# Side-chain replacements in a nanobody designed against an Achromobacter LexA domain

The surface covered by the nanobody lay on a LexA repressor DNA-binding domain-containing protein from Achromobacter. It comprised a largely nonpolar helix, the loop following it, a second helix bearing glutamates, and parts of the C-terminal region. All structures, and all judgments of whether binding rose, fell or held steady, were computed rather than measured.

Target sequence: MAHAAQHQAPAAAPKRSTLPLTRRQHEILAFIEMSIKLCGIPPSRVEIAEAFGFRSPNAAEDHLKALHRKGAIDLVPGIARGIRLPSPPSPMWKQP

Starting nanobody sequence: EVQLVESGGGLVQTGGSLRLSCTASGSLSGLLRGGWYRQVPGTQYELVAGITSGGITKYEDSVKGRFTISRDNAKNTLYLQMNSLKPEDTGMYYCAGYFRGSGRPSWGQGTQVTVSS

Folding the sequences together gives this model.
Amino acid sequence: MAHAAQHQAPAAAPKRSTLPLTRRQHEILAFIEMSIKLCGIPPSRVEIAEAFGFRSPNAAEDHLKALHRKGAIDLVPGIARGIRLPSPPSPMWKQP
Amino acid sequence: EVQLVESGGGLVQTGGSLRLSCTASGSLSGLLRGGWYRQVPGTQYELVAGITSGGITKYEDSVKGRFTISRDNAKNTLYLQMNSLKPEDTGMYYCAGYFRGSGRPSWGQGTQVTVSS
Repeated sequence: MAHAAQHQAPAAAPKRSTLPLTRRQHEILAFIEMSIKLCGIPPSRVEIAEAFGFRSPNAAEDHLKALHRKGAIDLVPGIARGIRLPSPPSPMWKQP
Repeated sequence: EVQLVESGGGLVQTGGSLRLSCTASGSLSGLLRGGWYRQVPGTQYELVAGITSGGITKYEDSVKGRFTISRDNAKNTLYLQMNSLKPEDTGMYYCAGYFRGSGRPSWGQGTQVTVSS
């Protein structure tokens, strides 16, 4: 074992990951993007759960954490609408 | 899929009022978020007013106090009441909504609002 001490570092998930999104994750991200574009108001966990038929806001939170780990969104701890997009969304309202 | 149709635009004098309607082909009770956008000549599209399923609203600064967004689920209609209209409010007004289960937003085709001096 010629490894430098590979200690059990705290699980420092990559702060920005480009891992591929699942179909469901793409749908949730699209909802977040359009919520901001349509209303200027990031969605709450309750609103995400309503949008996708989840039984609780905890299920929405789990999806948000997964999106954050994959670098698709930034999360502000302790804030119900604390979701930020790393890049500005494309103008989807431009649908003549 | 839900289709949205705007109506209520037209020509109005400065200081006048208009009420825009956005009627959904399906139940508006499934509307998770909706809003009104406008394109003013020489500018990009901008959010005018937005509303969430829980009734939280947001207004572009230049329309606060003059415009009111509301919804009437019984009539499947999203409204924009526009009071104290100014020439700079002139533009094409679009309704958009994200409905439960759709996976993408629905858009109207727009209604023209022209405010004369």

Residues are numbered sequentially along each chain, not by an antibody convention. Each step altered the best design available at that point, called the template, and was compared with it. Every replacement was made in the binder.

## The nonpolar helix and its adjoining loop

Step 1 introduced R33F in CDR1. Binder Arg33 had hydrogen-bonded to target Ser35 and the Ile41 backbone, rested against Ser35, Cys39 and Pro43, and formed a salt bridge with Glu47, while lying near the like-charged Arg81. R33F, compared with the starting design, was predicted to enhance affinity, and the variant became the template. Phe33 lay against target Phe31, Met34, Ser35, Leu38 and Cys39. Removing a charge from this mostly nonpolar face, and from the vicinity of Arg81, may have outweighed the lost polar bonds.

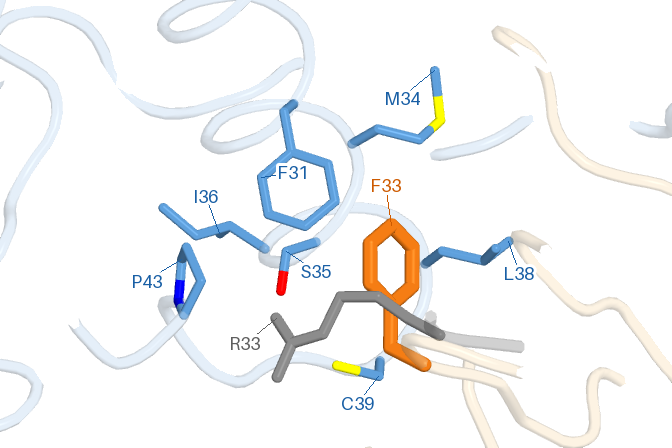
R33F is shown with the old side chain in gray, the new one in orange and target residues, including Phe31, Met34, Ser35, Leu38 and Cys39, in blue. Only one of the repeated predictions is pictured each time, with dashes for its possible hydrogen bonds; the text goes by what most predictions agree on, which may be fewer bonds.

Step 2 made the CDR2 replacement K58T. Binder Lys58 had lain along target Gly40 and Ile41, with a hydrogen bond to the Gly40 backbone. The K58T form was predicted to grip the target far less tightly and was discarded. No reliable bound arrangement emerged. Threonine, being short and polar, may have been unable to cover the loop as lysine's long hydrocarbon stem did.

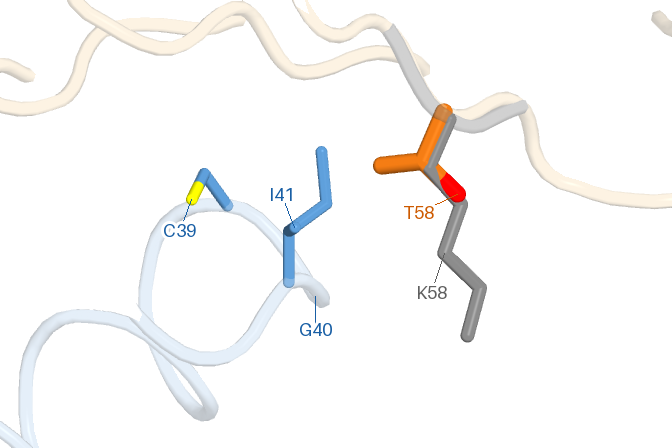
K58T is overlaid on the template's pose beside target Cys39, Gly40 and Ile41.

Step 3 applied Y98N in CDR3, where binder Tyr98 had rested on target Phe31 and Met34. All told, the Y98N variant was expected to bind much more weakly, and the template was retained. Its position on the target was uncertain. A small polar amide was probably a poor substitute for an aromatic ring against these hydrophobic side chains.

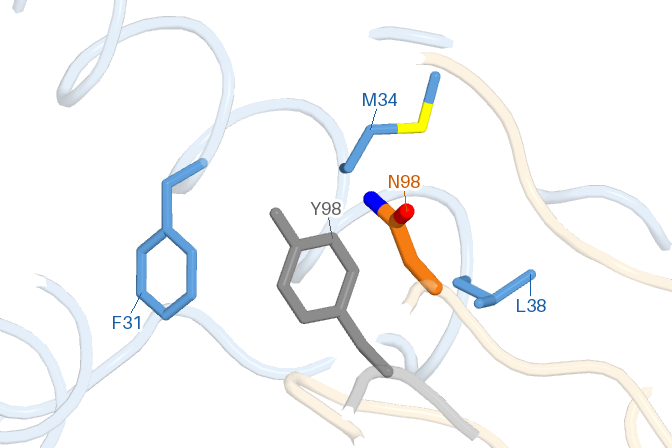
Y98N is shown with target Phe31, Met34 and Leu38.

Step 4 placed G34L in CDR1. Binder Gly34 had only grazed target Leu38 and Cys39. Due to G34L, the modelled interaction was severely undermined, and Gly34 was kept. The variant could not be docked with confidence. A side chain here may have crowded the interface or disturbed the binder's own structure.

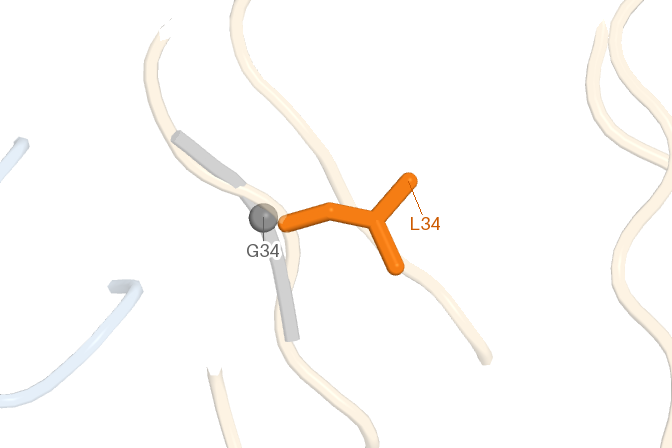
G34L is overlaid on the template's pose, with no target residue near enough to be drawn.

Step 5 introduced Y98W at the binder tyrosine that covered target Phe31 and Met34. Compared with the template, Y98W was predicted to reduce affinity, so it was not adopted. Trp98 kept both partners and reached target Ala30, but the pose shifted. Binder Leu47 gained contact with target Leu38, whereas binder Thr52 lost target Ile41 and its hydrogen bond to Glu47, and binder Ile56 left target Arg81. The larger ring seemed to be accommodated at the expense of CDR2.

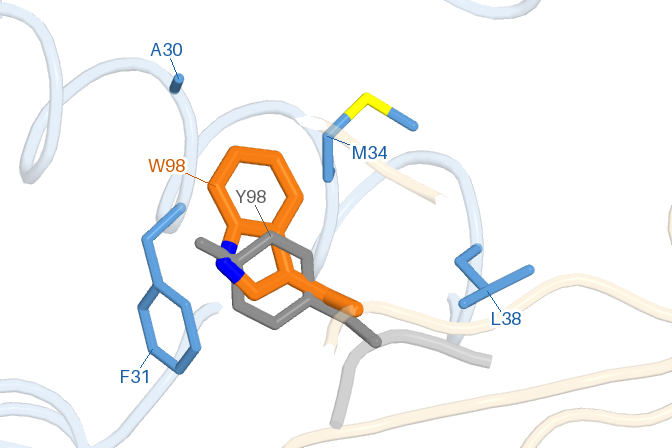
Y98W is shown with target Ala30, Phe31, Met34 and Leu38.

## The glutamate-bearing helix and the surface around Leu38

Step 6 combined G34A with the CDR2 replacement S53D. In the template, binder Gly34 had brushed target Leu38 and Cys39, and binder Ser53 had brushed target Glu47 and Glu50. The doubly replaced form was predicted to grip less tightly and was set aside. Ala34 remained marginal to the interface, while Asp53 brought a negative charge near Glu50. Binder Ile56 gained contact with target Ile41, but binder Thr52 lost its hydrogen bond to Glu47. Repulsion was a plausible cause, although the two effects could not be separated.

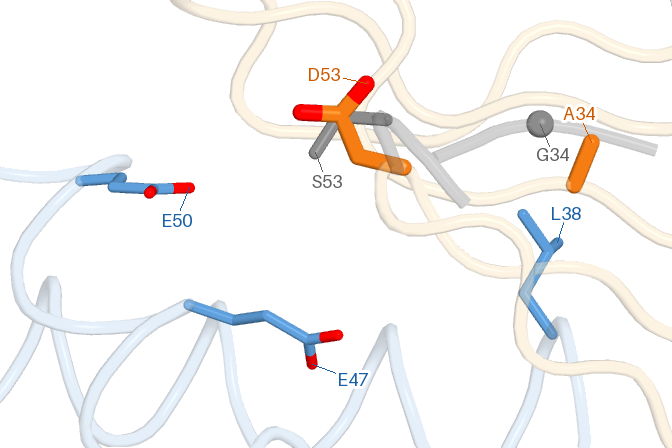
G34A and S53D are shown with target Leu38, Glu47 and Glu50.

Step 7 made G97Y in CDR3, where binder Gly97 had lightly touched target Leu38. Overall, the G97Y variant was expected to bind far more weakly, leaving the template unchanged. No dependable pose was obtained. The site probably required the compactness or backbone freedom of glycine.

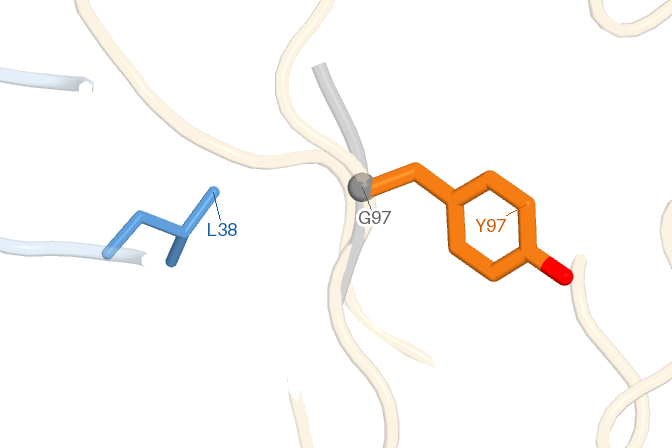
G97Y is overlaid on the template's pose near target Leu38.

Step 8 applied Y98K, exchanging the binder ring that lay on target Phe31 and Met34. With Y98K, the computed interaction was greatly weakened, and Tyr98 was retained. The model did not settle on a convincing complex. Lysine offered a flexible chain and a charge where the target apparently favored a flat, uncharged surface.

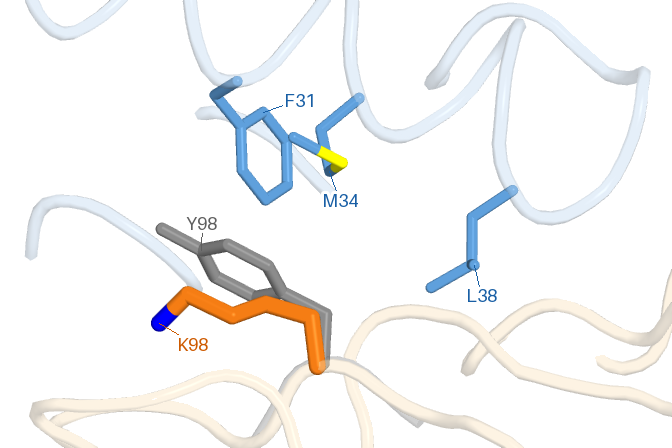
Y98K is overlaid on the template's pose with target Phe31, Met34 and Leu38.

## The Gly40–Ile41 loop and the region around Glu47

Step 9 introduced K58V, removing the binder lysine that spanned target Gly40 and Ile41 and bonded to the Gly40 backbone. Relative to the template, K58V was predicted to lower affinity and was not kept. Val58 touched only Ile41, and binder Thr52 lost its own contact with that residue. Valine suited the hydrophobic Ile41 chemically but may have been too short to cover more of the loop.

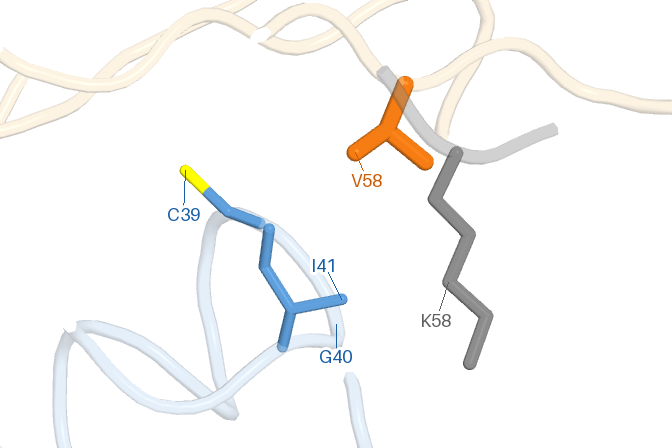
K58V is shown with target Cys39, Gly40 and Ile41.

Step 10 placed K58L at the same binder position, again giving up the lysine's contacts with target Gly40 and Ile41. The K58L form was predicted to hold the target much less tightly and was dropped. Its binding geometry was unresolved, so contacts offered no explanation. Hydrophobicity alone appeared insufficient at this site.

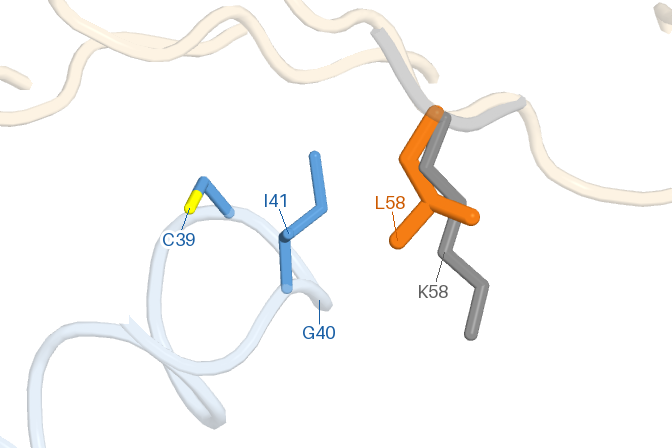
K58L is overlaid on the template's pose next to target Cys39, Gly40 and Ile41.

Step 11 made S53P, where binder Ser53 had been in marginal contact with target Glu47 and Glu50. On balance, the S53P variant was expected to bind more weakly, and the template stood. No trustworthy pose was found. Proline restricts the backbone and lacks an amide hydrogen, either of which could have disturbed the CDR2 turn.

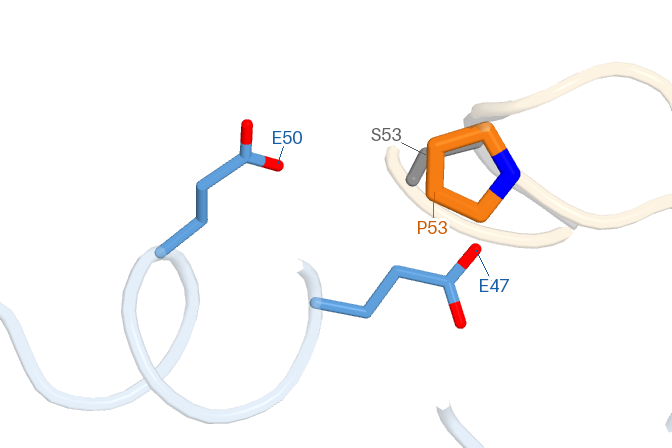
S53P is overlaid on the template's pose near target Glu47 and Glu50.

Step 12 combined G54S and I56T in CDR2. Binder Gly54 had scarcely reached target Glu47, and binder Ile56 had leaned on target Arg81. Due to this pair, the modelled interaction was reinforced, and both replacements entered the template. Ser54 lay against Glu47, hydrogen-bonded to it through backbone and side chain, and also bonded to Arg81. Thr56 contacted target Ile41 and Arg81 and hydrogen-bonded to the latter, while binder Thr52 gained packing against Glu47. Small hydroxyl side chains, able to donate and accept hydrogen bonds, plausibly suited these oppositely charged partners, but neither replacement could be credited alone.

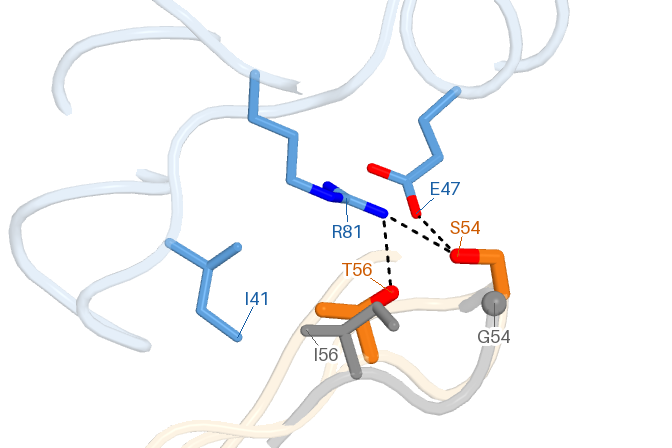
G54S and I56T are shown with target Ile41, Glu47 and Arg81.

## The face around Met34 and its charged borders

Step 13 introduced F33I. Binder Phe33 had covered target Phe31, Met34, Ser35, Leu38 and Cys39. F33I, compared with the template, was predicted to enhance affinity and was carried forward. Ile33 kept all these partners except Cys39. Binder Ser54 lost its backbone bond to target Glu47 and its bond to Arg81, and binder Lys58 lost its bond to the Gly40 backbone. The contacts therefore did not explain the gain, though a smaller nonpolar residue may have fitted more easily.

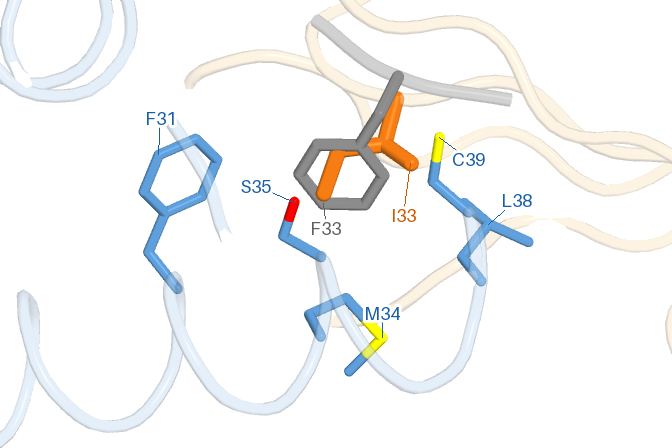
F33I is shown with target Phe31, Met34, Ser35, Leu38 and Cys39.

Step 14 applied G97P to a binder glycine that had no persistent target contact in this template. The G97P form was predicted to grip far less tightly and was discarded. As with tyrosine here, the complex was poorly defined. Together, the two results suggested that Gly97 mattered for the shape or close approach of CDR3.

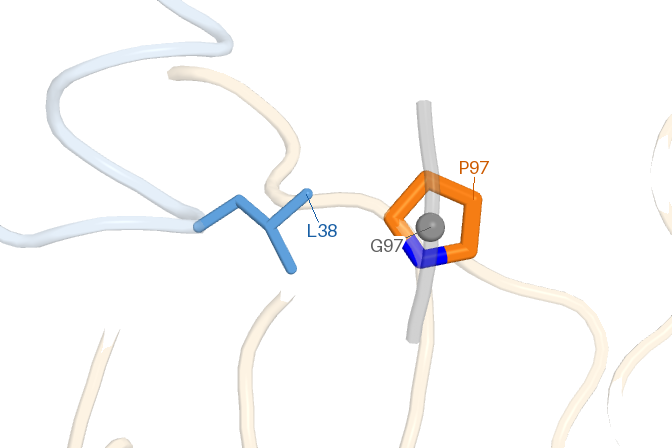
G97P is overlaid on the template's pose beside target Leu38.

Step 15 paired S54Y with the CDR3 replacement P105E. Binder Ser54 had touched and hydrogen-bonded to target Glu47, and binder Pro105 had rested on target Met34 and Gln95. All told, this variant was expected to bind more weakly, so neither replacement was kept. Tyr54 contacted target Val46 instead of Glu47, while Glu105 formed a salt bridge with target Lys37 and touched Leu38. Binder Thr56 gained a hydrogen bond to Glu47 but parted from Arg81. The new contacts apparently did not compensate for those lost, though the cost could not be assigned to either position.

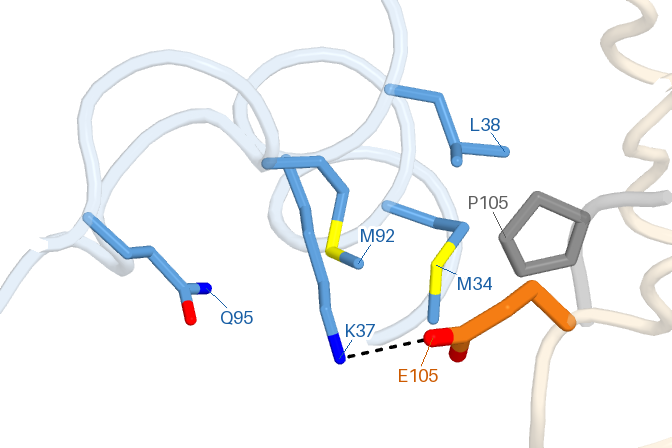
P105E is shown with target Met34, Lys37, Leu38, Met92 and Gln95.

Step 16 made G34N, at a binder glycine that now lacked steady contact with the target. Owing to G34N, the computed interaction was badly undermined, and the template was retained. Asn34 only skimmed target Leu38 and Cys39. Binder Tyr98 gained target Ala30, and binder Arg100 gained target Phe52 while losing its hydrogen bond to the Glu50 backbone. These modest changes hardly accounted for the size of the loss, which again suggested a structural need for glycine.

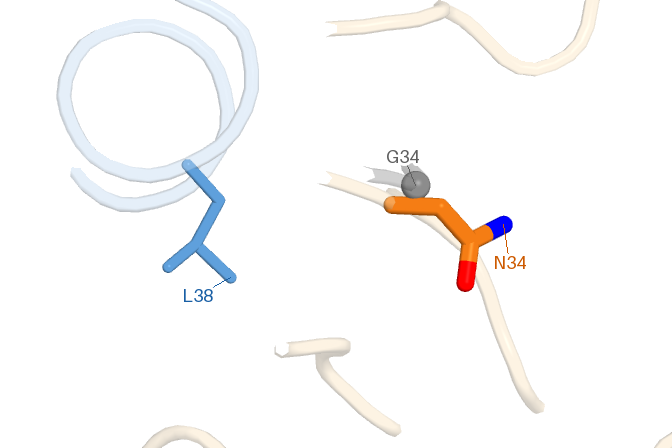
G34N is shown near target Leu38.

Step 17 combined S54D and Y98R. Binder Ser54 had engaged target Glu47, and binder Tyr98 had covered target Phe31 and Met34. Compared with the template, the pair was predicted to reduce affinity sharply and was not adopted. Asp54 formed a salt bridge with target Arg81 but sat near the like-charged Glu47, and Arg98 retained only Phe31. Binder Leu32 also lost Phe31, and binder Thr52 lost its packing and hydrogen bond with Glu47. Both charges may have contributed, and the result agreed with the earlier losses at position 98.

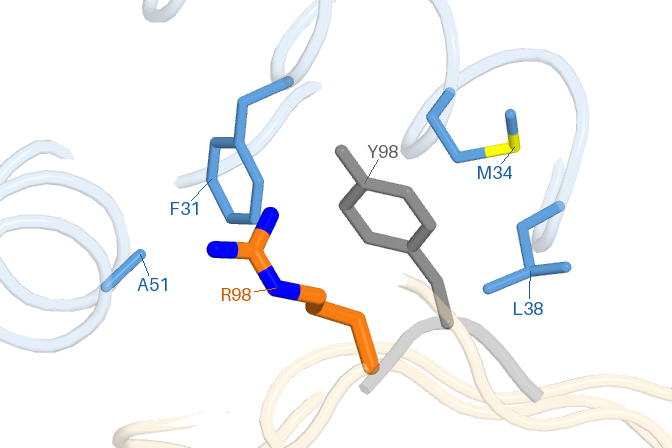
Y98R is shown with target Phe31, Met34, Leu38 and Ala51.

## The surface around Cys39

Step 18 introduced K58I. In this template, binder Lys58 lay on target Gly40 and Ile41 without its earlier hydrogen bond. The K58I form was predicted to grip about as tightly, and the template kept its lysine. Ile58 contacted target Cys39 and Ile41, while binder Thr56 lost its packing against target Arg81. Isoleucine may have supplied comparable nonpolar coverage. Because threonine, valine and leucine had been tested in an earlier template, the difference could have reflected context as well as shape.

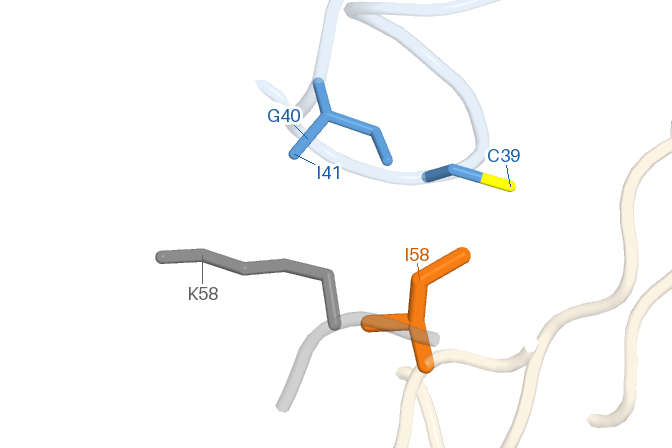
K58I is shown with target Cys39, Gly40 and Ile41.

Step 19 paired G30N and I33A in CDR1. Binder Gly30 had made no lasting target contact, whereas binder Ile33 had rested on target Phe31, Met34, Ser35 and Leu38. Overall, this variant was expected to bind more strongly, and it became the template. Asn30 also lacked steady contact, and Ala33 only grazed Met34, Ser35, Leu38 and Cys39. Binder Tyr45 gained contact with target Gln95, and binder Ser54 recovered its backbone hydrogen bond to target Glu47. Less bulk at position 33 may have let other residues seat better, but an effect of Asn30 on the loop could not be excluded.

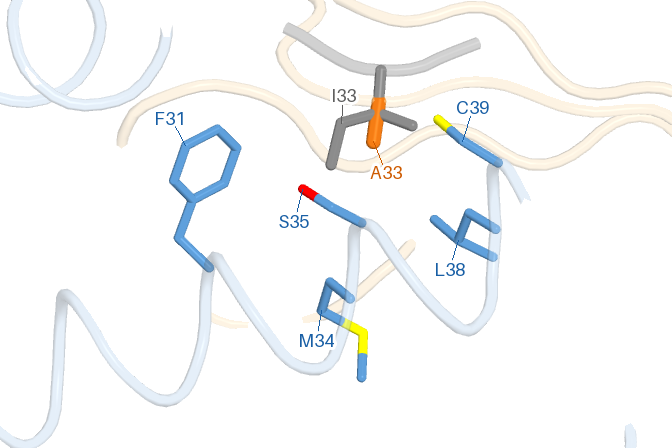
I33A is shown with target Phe31, Met34, Ser35, Leu38 and Cys39.

## The whole interface

The best design came from step 19 and differed from the start by G30N, R33A, G54S and I56T. It was predicted to bind far more strongly than the starting nanobody, and its interface was modelled with confidence.

Final nanobody sequence: EVQLVESGGGLVQTGGSLRLSCTASGSLSNLLAGGWYRQVPGTQYELVAGITSSGTTKYEDSVKGRFTISRDNAKNTLYLQMNSLKPEDTGMYYCAGYFRGSGRPSWGQGTQVTVSS

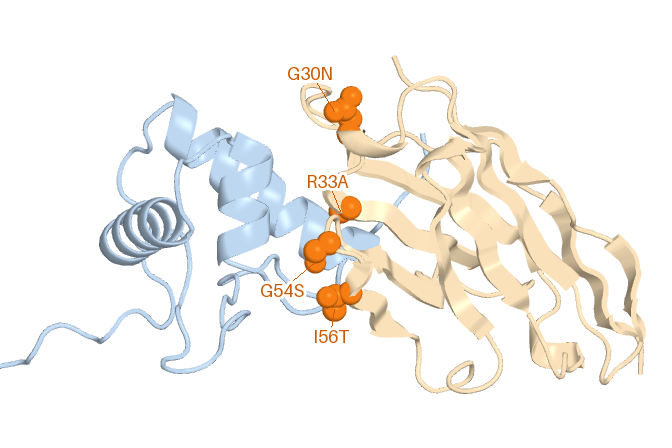
The whole final complex is shown with the target in pale blue, the binder in pale orange and the side chains that differ from the start as orange spheres.

The predictions favored hydrophobic coverage of the target's nonpolar helix. Binder Tyr98 lay on target Phe31 and Met34 and outperformed every alternative tried, while binder Leu32 covered target Phe31 and Ala51, and binder Pro105 met Met34 and Trp93. Framework residues, which were never varied, extended the interface: binder Tyr37 bonded to the target Lys37 backbone and touched Leu38, binder Leu47 covered Leu38 and Cys39, and binder Tyr45 and Trp107 met the target's C-terminal tail.

Around target Glu47 and Arg81, the predictions favored small, neutral hydrogen-bonding residues, represented by binder Thr52, Ser54 and Thr56. The target loop at Ile41 was best served by lysine or isoleucine at binder position 58. Position 33 fared best uncharged and, in the designs examined, progressively smaller, although alanine was tested only alongside Asn30.

The predictions disfavored replacing binder Gly34 or Gly97, placing proline at position 53, and giving position 98 a charge, a small amide or a larger ring. Acidic residues near target Glu47 and Glu50, and tyrosine at binder position 54, also appeared unfavorable, though these were tested only in pairs of replacements.